Student: The target is a DeoR family transcriptional regulator from Haloarcula: MTKWTSRDKIWNTALKKTDEIRPEAFAHAIGVSERTARDCLETMHESGVLSKQGGKGREPAVYSSLVDHPEAAE

The starting antibody Fv, numbered sequentially along each chain, is: VH: EVQLVQSGAEVKKPGASVKVSCKASGYTFTNSYIYWVRQAPGQGLEWIGEIYPRVGFTNFNEKFKSRATLTVDTSTSTAYLELSSLRSEDTAVYYCARFAGRDYWGQGTLVTVSS VL: DIQMTQSPSSLSASVGDRVTITCKASQNVDFLLAWFQQKPGKAPKGLIYSASKLLSGVPSRFSGSGSGTDFTLTISSLQPEDFATYYCQQDDSPSSTFGQGTKVEIK

Modelled complex:
Amino acid sequence: MTKWTSRDKIWNTALKKTDEIRPEAFAHAIGVSERTARDCLETMHESGVLSKQGGKGREPAVYSSLVDHPEAAE
Amino acid sequence: EVQLVQSGAEVKKPGASVKVSCKASGYTFTNSYIYWVRQAPGQGLEWIGEIYPRVGFTNFNEKFKSRATLTVDTSTSTAYLELSSLRSEDTAVYYCARFAGRDYWGQGTLVTVSS
Amino acid sequence: DIQMTQSPSSLSASVGDRVTITCKASQNVDFLLAWFQQKPGKAPKGLIYSASKLLSGVPSRFSGSGSGTDFTLTISSLQPEDFATYYCQQDDSPSSTFGQGTKVEIK
């Protein structure tokens, strides 16, 4: 079986996620270290594929994917 | 209206390469993934890979990773799948699709690999 | 790769029947499980994304449920236009995979 790096998992899942990405919870959900997730999500934001809120002072960073996703049916 | 229009059917010999195009319209091309999926005659769907055009990020089915190349031309809103070292088992209809929702599929491109 | 196994491989049903199709993953699928419908000679059509969210334009008789490794597509009252092959797909791993499909036929 080919193993996926933590960066591969983070890129795949973060871009496809339809709601907010909170680094601690996100890392736990996909089984990667919190430090790796925080670093990788920030790199993705700097690359222009995630938006970011917070992350100033004690305010935690929250990310969202810029990928278009479907709207749920009403 | 979102449309994905694929290039026409191809007949290839074993060992050759094929390049299938998928021209997108009706949405912002760089904002969505393009998936590539194939279906051999009488068989199920097989995922080949995907590309996010904004940055060229790709993922591949490990089965195809050594032979498949995914590219985009953002100036023409076109995605490309190139599959090399073709075998008879690669005979299939190849589809492109827009990621998430998957409401928008190309019409399919039949690639026939025969002597 | 996460392998997706559908059950049953085929079934026969009558209009009005409740139809249940299952999909089992070899590893946890946390976020991204989709269901597709395909009729002969046509491209697939999306039905469900994120395990349970109905795509716009899909009839409400379709529903999805499940989490972890076990997922279900349900058609509450089968209609004539629902005779087709159905596929699940996981997209949680970098290498996405489809189930082998379930053919729903007229009894």
């Amino acid at each position: 079986m080919t193993k996926w790096t933590s960066r591969d998992k983070i890129w795949n899942t973060a871009l496809k996620k339809t709601d907010e990405i909170r680094p601690e919870a996100f890392a736990h959900a996909i089984g990667v270290s919190e430090r790796t997730a925080r670093d990788c999500l920030e790199t993705m934001h700097e690359s222009g594929v995630l938006s970011k809120q917070g992350g100033k002072g004690r305010e935690p960073a929250v990310y969202s994917s810029l990928v278009d996703h479907p709207e749920a049916a009403e | 209206e979102v449309q994905l229009v694929q290039s026409g059917a191809e007949v290839k010999k074993p060992g050759a390469s094929v390049k299938v195009s998928c021209k997108a319209s009706g949405y912002t091309f760089t904002n969505s993934y393009i998936y590539w999926v194939r279906q051999a005659p009488g068989q199920g769907l097989e995922w080949i890979g995907e590309i996010y055009p904004r940055v060229g990020f790709t993922n591949f089915n490990e089965k195809f990773k050594s032979r498949a190349t995914l590219t985009v031309d953002t100036s023409t809103s076109t995605a490309y799948l190139e599959l090399s070292s073709l075998r008879s088992e690669d005979t299939a209809v190849y589809y492109c699709a827009r990621f998430a929702g998957r409401d928008y599929w190309g019409q399919g491109t039949l690639v026939t690999v025969s002597s | 790769d996460i392998q997706m196994t559908q059950s049953p491989s085929s079934l026969s049903a009558s209009v009005g029947d409740r139809v249940t199709i299952t999909c089992k993953a070899s590893q946890n699928v946390d976020f991204l499980l989709a269901w597709f419908q395909q009729k002969p000679g046509k491209a697939p059509k999306g039905l469900i994304y994120s395990a349970s969210k109905l795509l716009s334009g899909v009839p409400s008789r379709f529903s999805g449920s499940g989490s972890g490794t076990d997922f279900t597509l349900t058609i509450s009252s089968l209609q004539p236009e629902d005779f087709a092959t159905y596929y699940c797909q996981q997209d949680d791993s970098p290498s996405s995979t489809f189930g082998q499909g379930t053919k729903v036929e007229i009894k």

Tutor: The structures and binding outcomes here are all predictions, with no measurements behind them.

Student: Is binding gained or reduced with VH Arg54Tyr + VL Leu54Lys?

Tutor: VH Arg54, in CDR-H2, grazes the target's Gly48, Val49 and Leu66. VL Leu54, in CDR-L2, packs against target Ala73 and shares a backbone hydrogen bond with it. Predicted binding is sharply reduced. No reliable pose emerges, so the cause is unclear, and the starting design stays the parent.

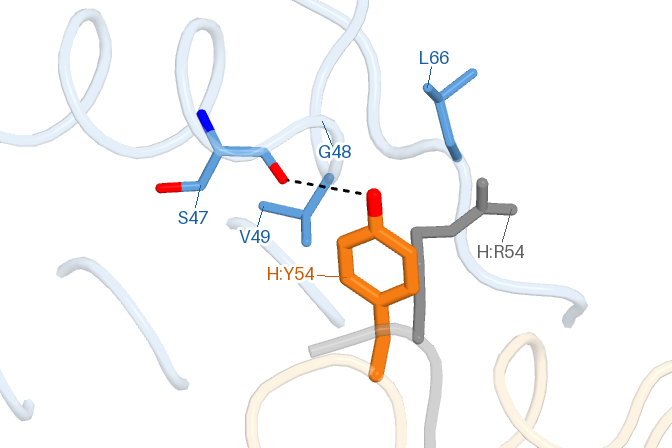
VH Arg54Tyr beside target Ser47, Gly48, Val49 and Leu66, with the old side chain gray, the new one orange and target residues blue. Here and below, any dashes link polar atoms that lie close in one sampled model; some don't hold up in repeat predictions, and the text doesn't count them.

Student: Would VH Tyr52Asn + VL Tyr49Phe strengthen the grip?

Tutor: VH Tyr52, in CDR-H2, lies against the target's Leu15, Val49 and Val67, and framework VL Tyr49 against its Pro70 and Ala72. No, the predicted grip is far weaker, again without a dependable pose. Asparagine may cover that hydrophobic patch poorly, though the lost VL hydroxyl could also matter.

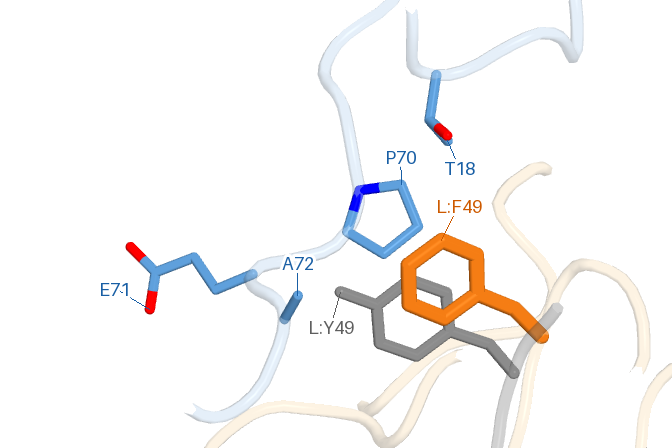
VL Tyr49Phe with target Thr18, Pro70, Glu71 and Ala72.

Student: Could VH Ser32His + VL Gln27Trp + VL Lys53Ala cost the binder some grip?

Tutor: VH Ser32, in CDR-H1, brushes target Val67 and Asp68. VL Gln27, in CDR-L1, has no lasting contact, and VL Lys53, in CDR-L2, just reaches target Thr18. Yes, the modelled grip loosens greatly. The pose becomes uncertain, and those light contacts don't explain why.

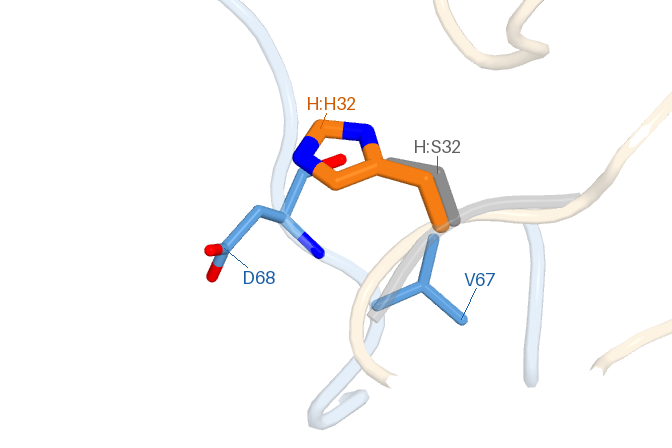
VH Ser32His near target Val67 and Asp68.

Student: Before I order VH Tyr33Leu + VH Arg102Phe + VL Phe31Glu, does it hurt binding?

Tutor: VH Tyr33, in CDR-H1, packs against target Leu15, Lys16 and Val67, while VH Arg102, in CDR-H3, makes no steady contact. VL Phe31, in CDR-L1, meets target Thr13, Lys17 and Ala29. No, it is predicted to help, and this becomes the parent. VL Glu31 forms a salt bridge with target Lys17, despite the like charge of Asp19 nearby. VH Leu33 keeps the Val67 contact, and VH Phe102 stays clear of the target. The charge pairing is a plausible reason, but this step doesn't isolate it.

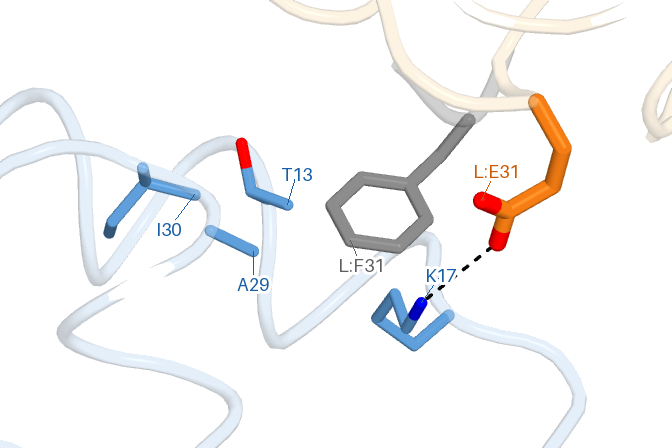
VL Phe31Glu among target Thr13, Lys17, Ala29 and Ile30.

Student: Do we gain or lose binding with VH Arg54Lys + VL Asp92Tyr?

Tutor: VH Arg54 still only skims the target, and VL Asp92, in CDR-L3, hydrogen bonds through its backbone to target Asn12 and Thr13. We gain, by prediction, and both replacements enter the parent. VL Tyr92 keeps those bonds, packs against Thr13 and Ile30, and hydrogen bonds to the Ala29 backbone. VH Lys54 bonds to the backbone of target Gly48. Either the ring's added coverage or the lysine's bond could be responsible.

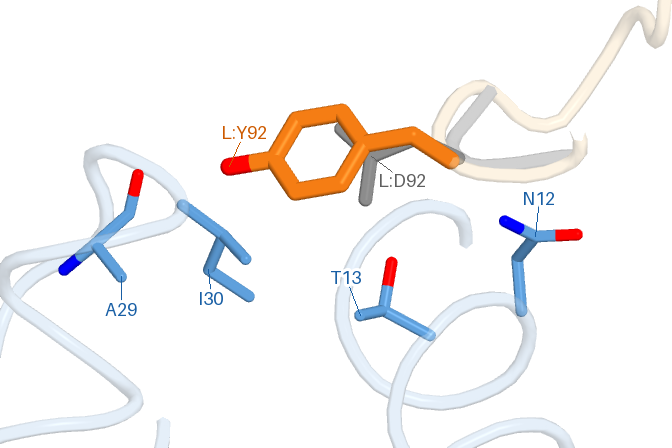
VL Asp92Tyr with target Asn12, Thr13, Ala29 and Ile30.

Student: Would VH Phe99Gln + VL Tyr92Leu + VL Pro94Ser tighten the hold?

Tutor: VH Phe99, in CDR-H3, rests on target Lys16 and Val67. VL Tyr92 has the contacts just described, and VL Pro94, in CDR-L3, fits against target Trp4, Asp8 and Asn12. No, the computed hold weakens. VH Gln99 bonds to the target's Asp68 backbone, but VL Leu92 loses the bonds to Thr13 and Ala29, VL Ser94 touches only Trp4, and VL Ser93 releases Asn12. Proline's rigidity may help hold this loop against the target helix.

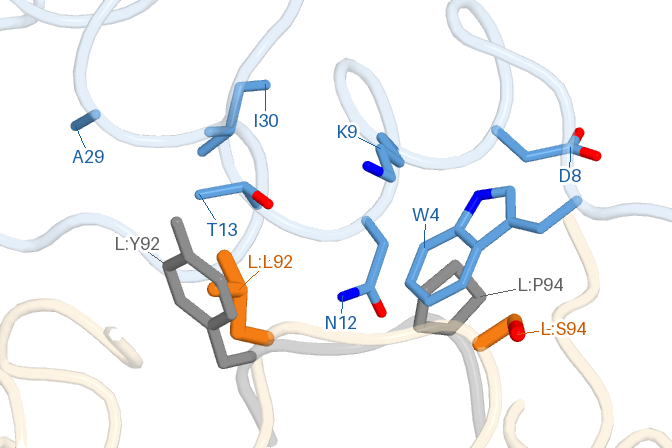
VL Tyr92Leu + VL Pro94Ser with target Trp4, Asp8, Asn12, Thr13, Ala29 and Ile30.

Student: Could VH Phe99Ser + VL Asp30Leu + VL Leu55Gln loosen the grip?

Tutor: VH Phe99 again starts on target Lys16 and Val67. VL Asp30, in CDR-L1, grazes target Lys17 and Ala29, and VL Leu55, in CDR-L2, touches target Pro70. No, the predicted grip tightens, making this the parent. VH Ser99 hydrogen bonds to the Asp68 backbone, VL Leu30 packs against Ala29, and VL Gln55 keeps the Pro70 contact. VL Ser50 gains a bond to target Thr18, though VL Tyr92 loses its bond to Ala29. A polar partner for exposed backbone and a nonpolar one for alanine may both contribute.

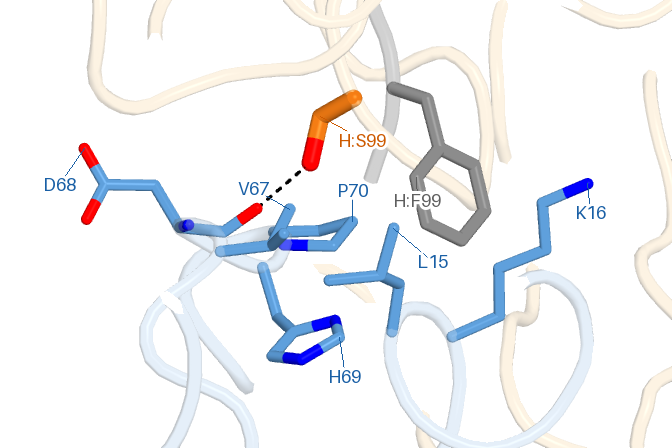
VH Phe99Ser with target Leu15, Lys16, Val67, Asp68, His69 and Pro70.

Student: Would ordering VH Leu33Trp + VL Leu30Phe + VL Ser50Thr mean giving up binding?

Tutor: VH Leu33 contacts target Lys16 and Val67, VL Leu30 contacts Ala29, and VL Ser50, in CDR-L2, bonds to Thr18. Yes, predicted binding suffers badly, so the parent stands. VH Trp33 trades Val67 for Leu15, VL Phe30 stays on Ala29, and VL Thr50 loses the hydrogen bond. The VL Glu31 salt bridge also disappears. The extra bulk may disturb the fit around target Lys16 and Lys17.

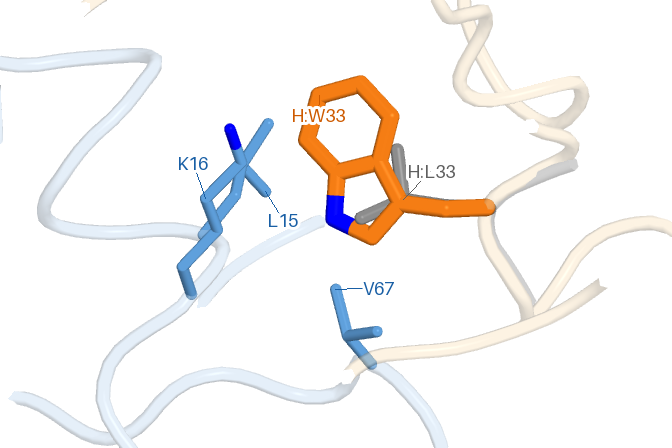
VH Leu33Trp beside target Leu15, Lys16 and Val67.

Student: Is binding gained or reduced with VH Asn31His + VH Tyr35Arg + VL Pro94Leu?

Tutor: In CDR-H1, VH Asn31 pairs backbone to backbone with target Asp68, and VH Tyr35 lightly touches target Lys16. VL Pro94 sits against Trp4, Asp8 and Asn12. Reduced, in the prediction. VH His31 and VL Leu94 preserve the old contacts, but VH Arg35 puts a positive charge near Lys16, which probably repels it. VL Asp91 also loses its bond to target Asn12, and VL Tyr92 leaves Ile30.

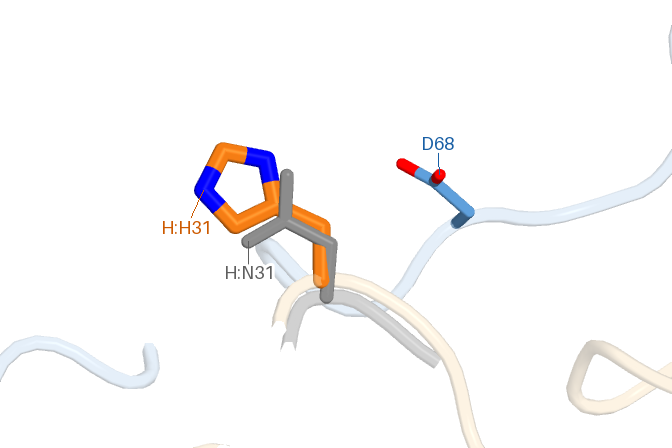
VH Asn31His next to target Asp68.

Student: Would VL Leu30Tyr + VL Glu31Phe strengthen binding?

Tutor: VL Leu30 leans on target Ala29, and VL Glu31 pairs with target Lys17. No, computed binding is much weaker. VL Tyr30 reaches both Ala29 and Ile30, but VL Phe31 hardly touches the target. The salt bridge goes, as does the bond from VL Ser50 to Thr18. That supports a role for the glutamate, although the tyrosine may share the blame.

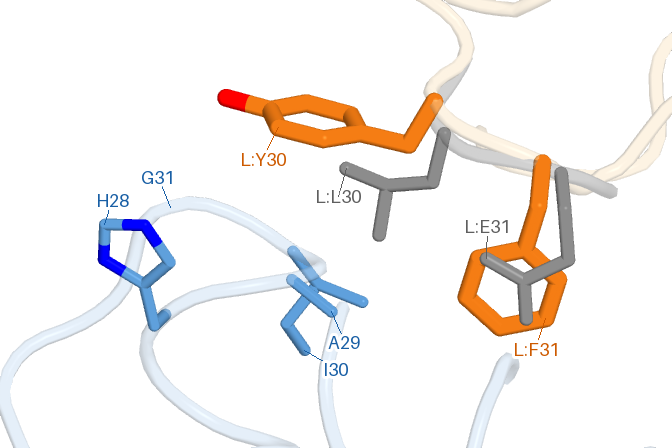
VL Leu30Tyr + VL Glu31Phe near target His28, Ala29, Ile30 and Gly31, with the old binder laid onto the new pose.

Student: Could VH Glu50Leu + VH Ser99Gln cost some grip?

Tutor: VH Glu50, in CDR-H2, forms a salt bridge with target Lys16, and VH Ser99 bonds to the Asp68 backbone. No, the predicted grip stays about as before, and the parent is kept. VH Leu50 only brushes Lys16, while VH Gln99 packs against Asp68 and His69 and bonds to the His69 backbone. VL Asp91 keeps its own salt bridge to Lys16 and adds a backbone bond to it. The lost bridge may be dispensable, or the gains may offset it.

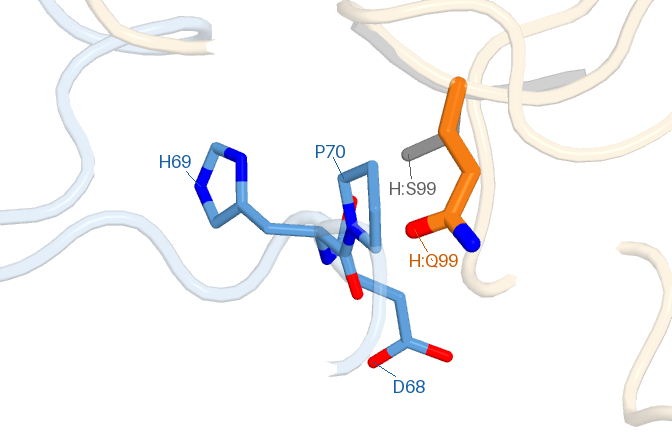
VH Ser99Gln with target Asp68, His69 and Pro70.

Student: Before VL Ser50Leu + VL Lys53His + VL Pro94Tyr goes on the order sheet, does it hurt binding?

Tutor: VL Ser50 and VL Lys53 both hydrogen bond to target Thr18, and VL Pro94 meets Trp4, Asp8 and Asn12. Yes, binding is expected to suffer greatly. VL Leu50 touches Thr18 but has no side-chain group to bond with, VL His53 loses steady contact, and VL Tyr94 retains only Trp4. The lost polar bonds and the poorer CDR-L3 fit probably add up.

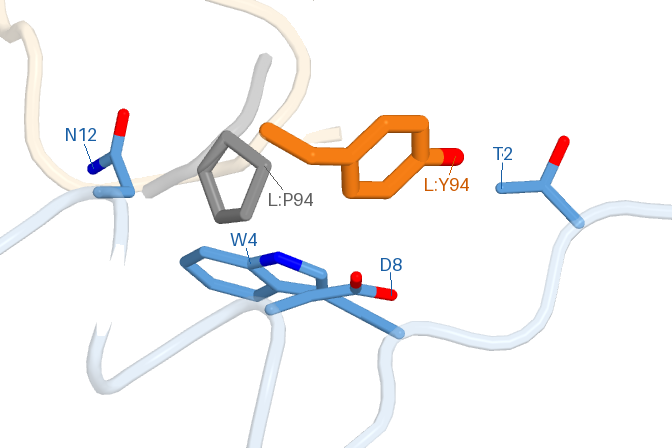
VL Pro94Tyr with target Thr2, Trp4, Asp8 and Asn12.

Student: Do we gain or lose with VH Ser32Trp + VH Val55Phe + VL Ser56Phe?

Tutor: VH Ser32 skims target Val67 and Asp68, and VH Val55, in CDR-H2, packs against target Val49. VL Ser56, in CDR-L2, touches target Glu71 and pairs with its backbone. We lose heavily, by prediction. VH Trp32 reaches Asp68 and His69, and VH Phe55 adds Ser47, but the pose shifts. VL Phe56 loses Glu71, and VH Tyr52 leaves Leu15. The large rings may fit only by displacing the binder.

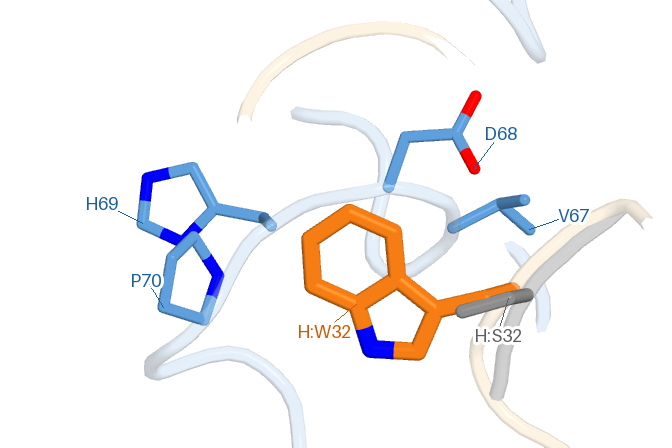
VH Ser32Trp with target Val67, Asp68, His69 and Pro70.

Student: Would VL Ser50His + VL Asp91Glu strengthen the hold?

Tutor: VL Ser50 bonds to target Thr18. VL Asp91, in CDR-L3, packs and forms a salt bridge with target Lys16, while its backbone bonds to Asn12. No, the modelled hold weakens. VL His50 packs against Lys17 and Thr18 and bonds to the Lys16 backbone. VL Glu91 keeps its packing and backbone bond but loses the salt bridge, and VL Glu31 loses its bridge too. Side-chain length seems to matter here as well as charge.

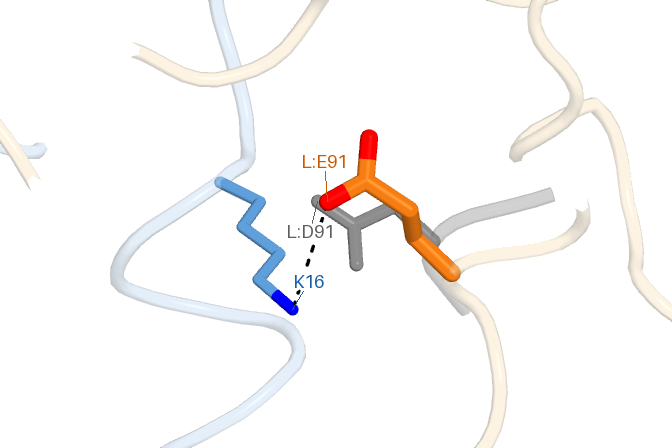
VL Asp91Glu beside target Lys16.

Student: Could VH Asn31Ser + VH Tyr52Lys + VL Leu30Lys loosen the grip?

Tutor: VH Asn31 pairs with the target's Asp68 backbone, VH Tyr52 covers Leu15, Val49 and Val67, and VL Leu30 touches Ala29. Yes, the predicted grip loosens drastically, leaving no trustworthy pose. Lysines likely suit these nonpolar surfaces poorly. Both replacements of VH Tyr52 come with this result, though neither is made alone.

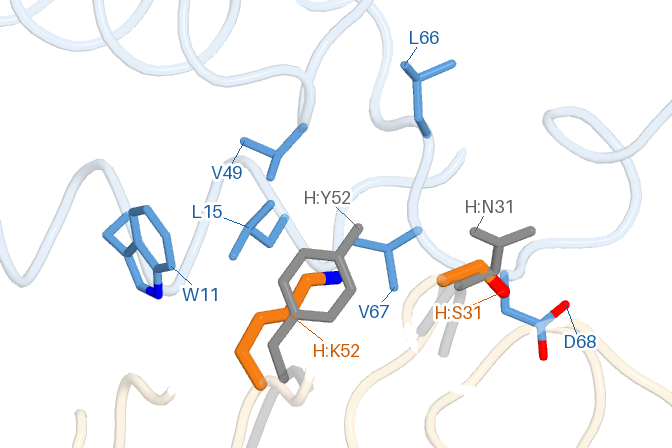
VH Tyr52Lys + VH Asn31Ser with target Trp11, Leu15, Val49, Leu66, Val67 and Asp68.

Student: Which design comes out best overall?

Tutor: The parent from step seven, predicted to bind far better than the start, with a confidently modelled interface. It carries VH Tyr33Leu + Arg54Lys + Phe99Ser + Arg102Phe and VL Asp30Leu + Phe31Glu + Leu55Gln + Asp92Tyr.

Its sequence is: VH: EVQLVQSGAEVKKPGASVKVSCKASGYTFTNSLIYWVRQAPGQGLEWIGEIYPKVGFTNFNEKFKSRATLTVDTSTSTAYLELSSLRSEDTAVYYCARSAGFDYWGQGTLVTVSS VL: DIQMTQSPSSLSASVGDRVTITCKASQNVLELLAWFQQKPGKAPKGLIYSASKLQSGVPSRFSGSGSGTDFTLTISSLQPEDFATYYCQQDYSPSSTFGQGTKVEIK

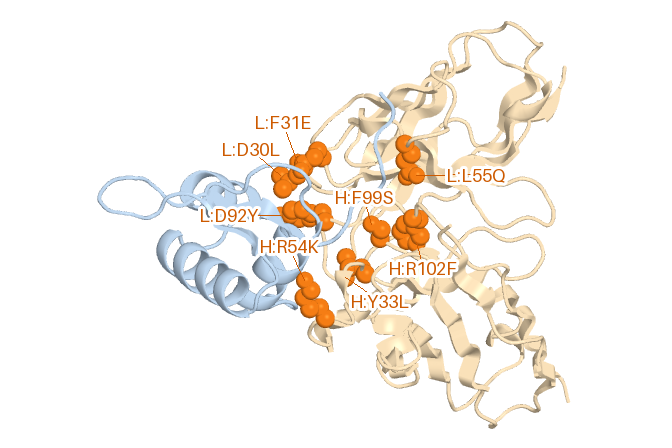
The final complex, with the target pale blue, the binder pale orange and side chains that differ from the start as orange spheres.

Student: So what does this target want from a binder?

Tutor: Since replacements come in groups, each preference is an inference. The predictions favor acidic partners for target Lys16 and Lys17, especially VL Asp91 and VL Glu31, with VH Glu50 apparently more negotiable. Along the helix carrying target Asn12, they favor backbone bonds from VL residues 91 to 93, with VL Pro94 beside them and VL Tyr92 reaching Ile30.

For the target's Trp11, Leu15, Val49 and Val67, they favor hydrophobic cover from VH Tyr52, Phe57, Val55 and Leu33, and for Ala29, a modest VL Leu30. Target Thr18 suits hydrogen-bonding side chains, as in VL Ser50 and Lys53. The target's tail, from Asp68 to Ala73, is held by backbone pairing with VH Asn31, VL Leu54 and VL Ser56, packing from VL Tyr49, and a polar side chain at VH 99.

The predictions disfavor positive charge next to target Lys16, polar replacements for VH Tyr52, and extra bulk at VH 32 or VL 30 and 50, where new contacts come with the loss of established ones.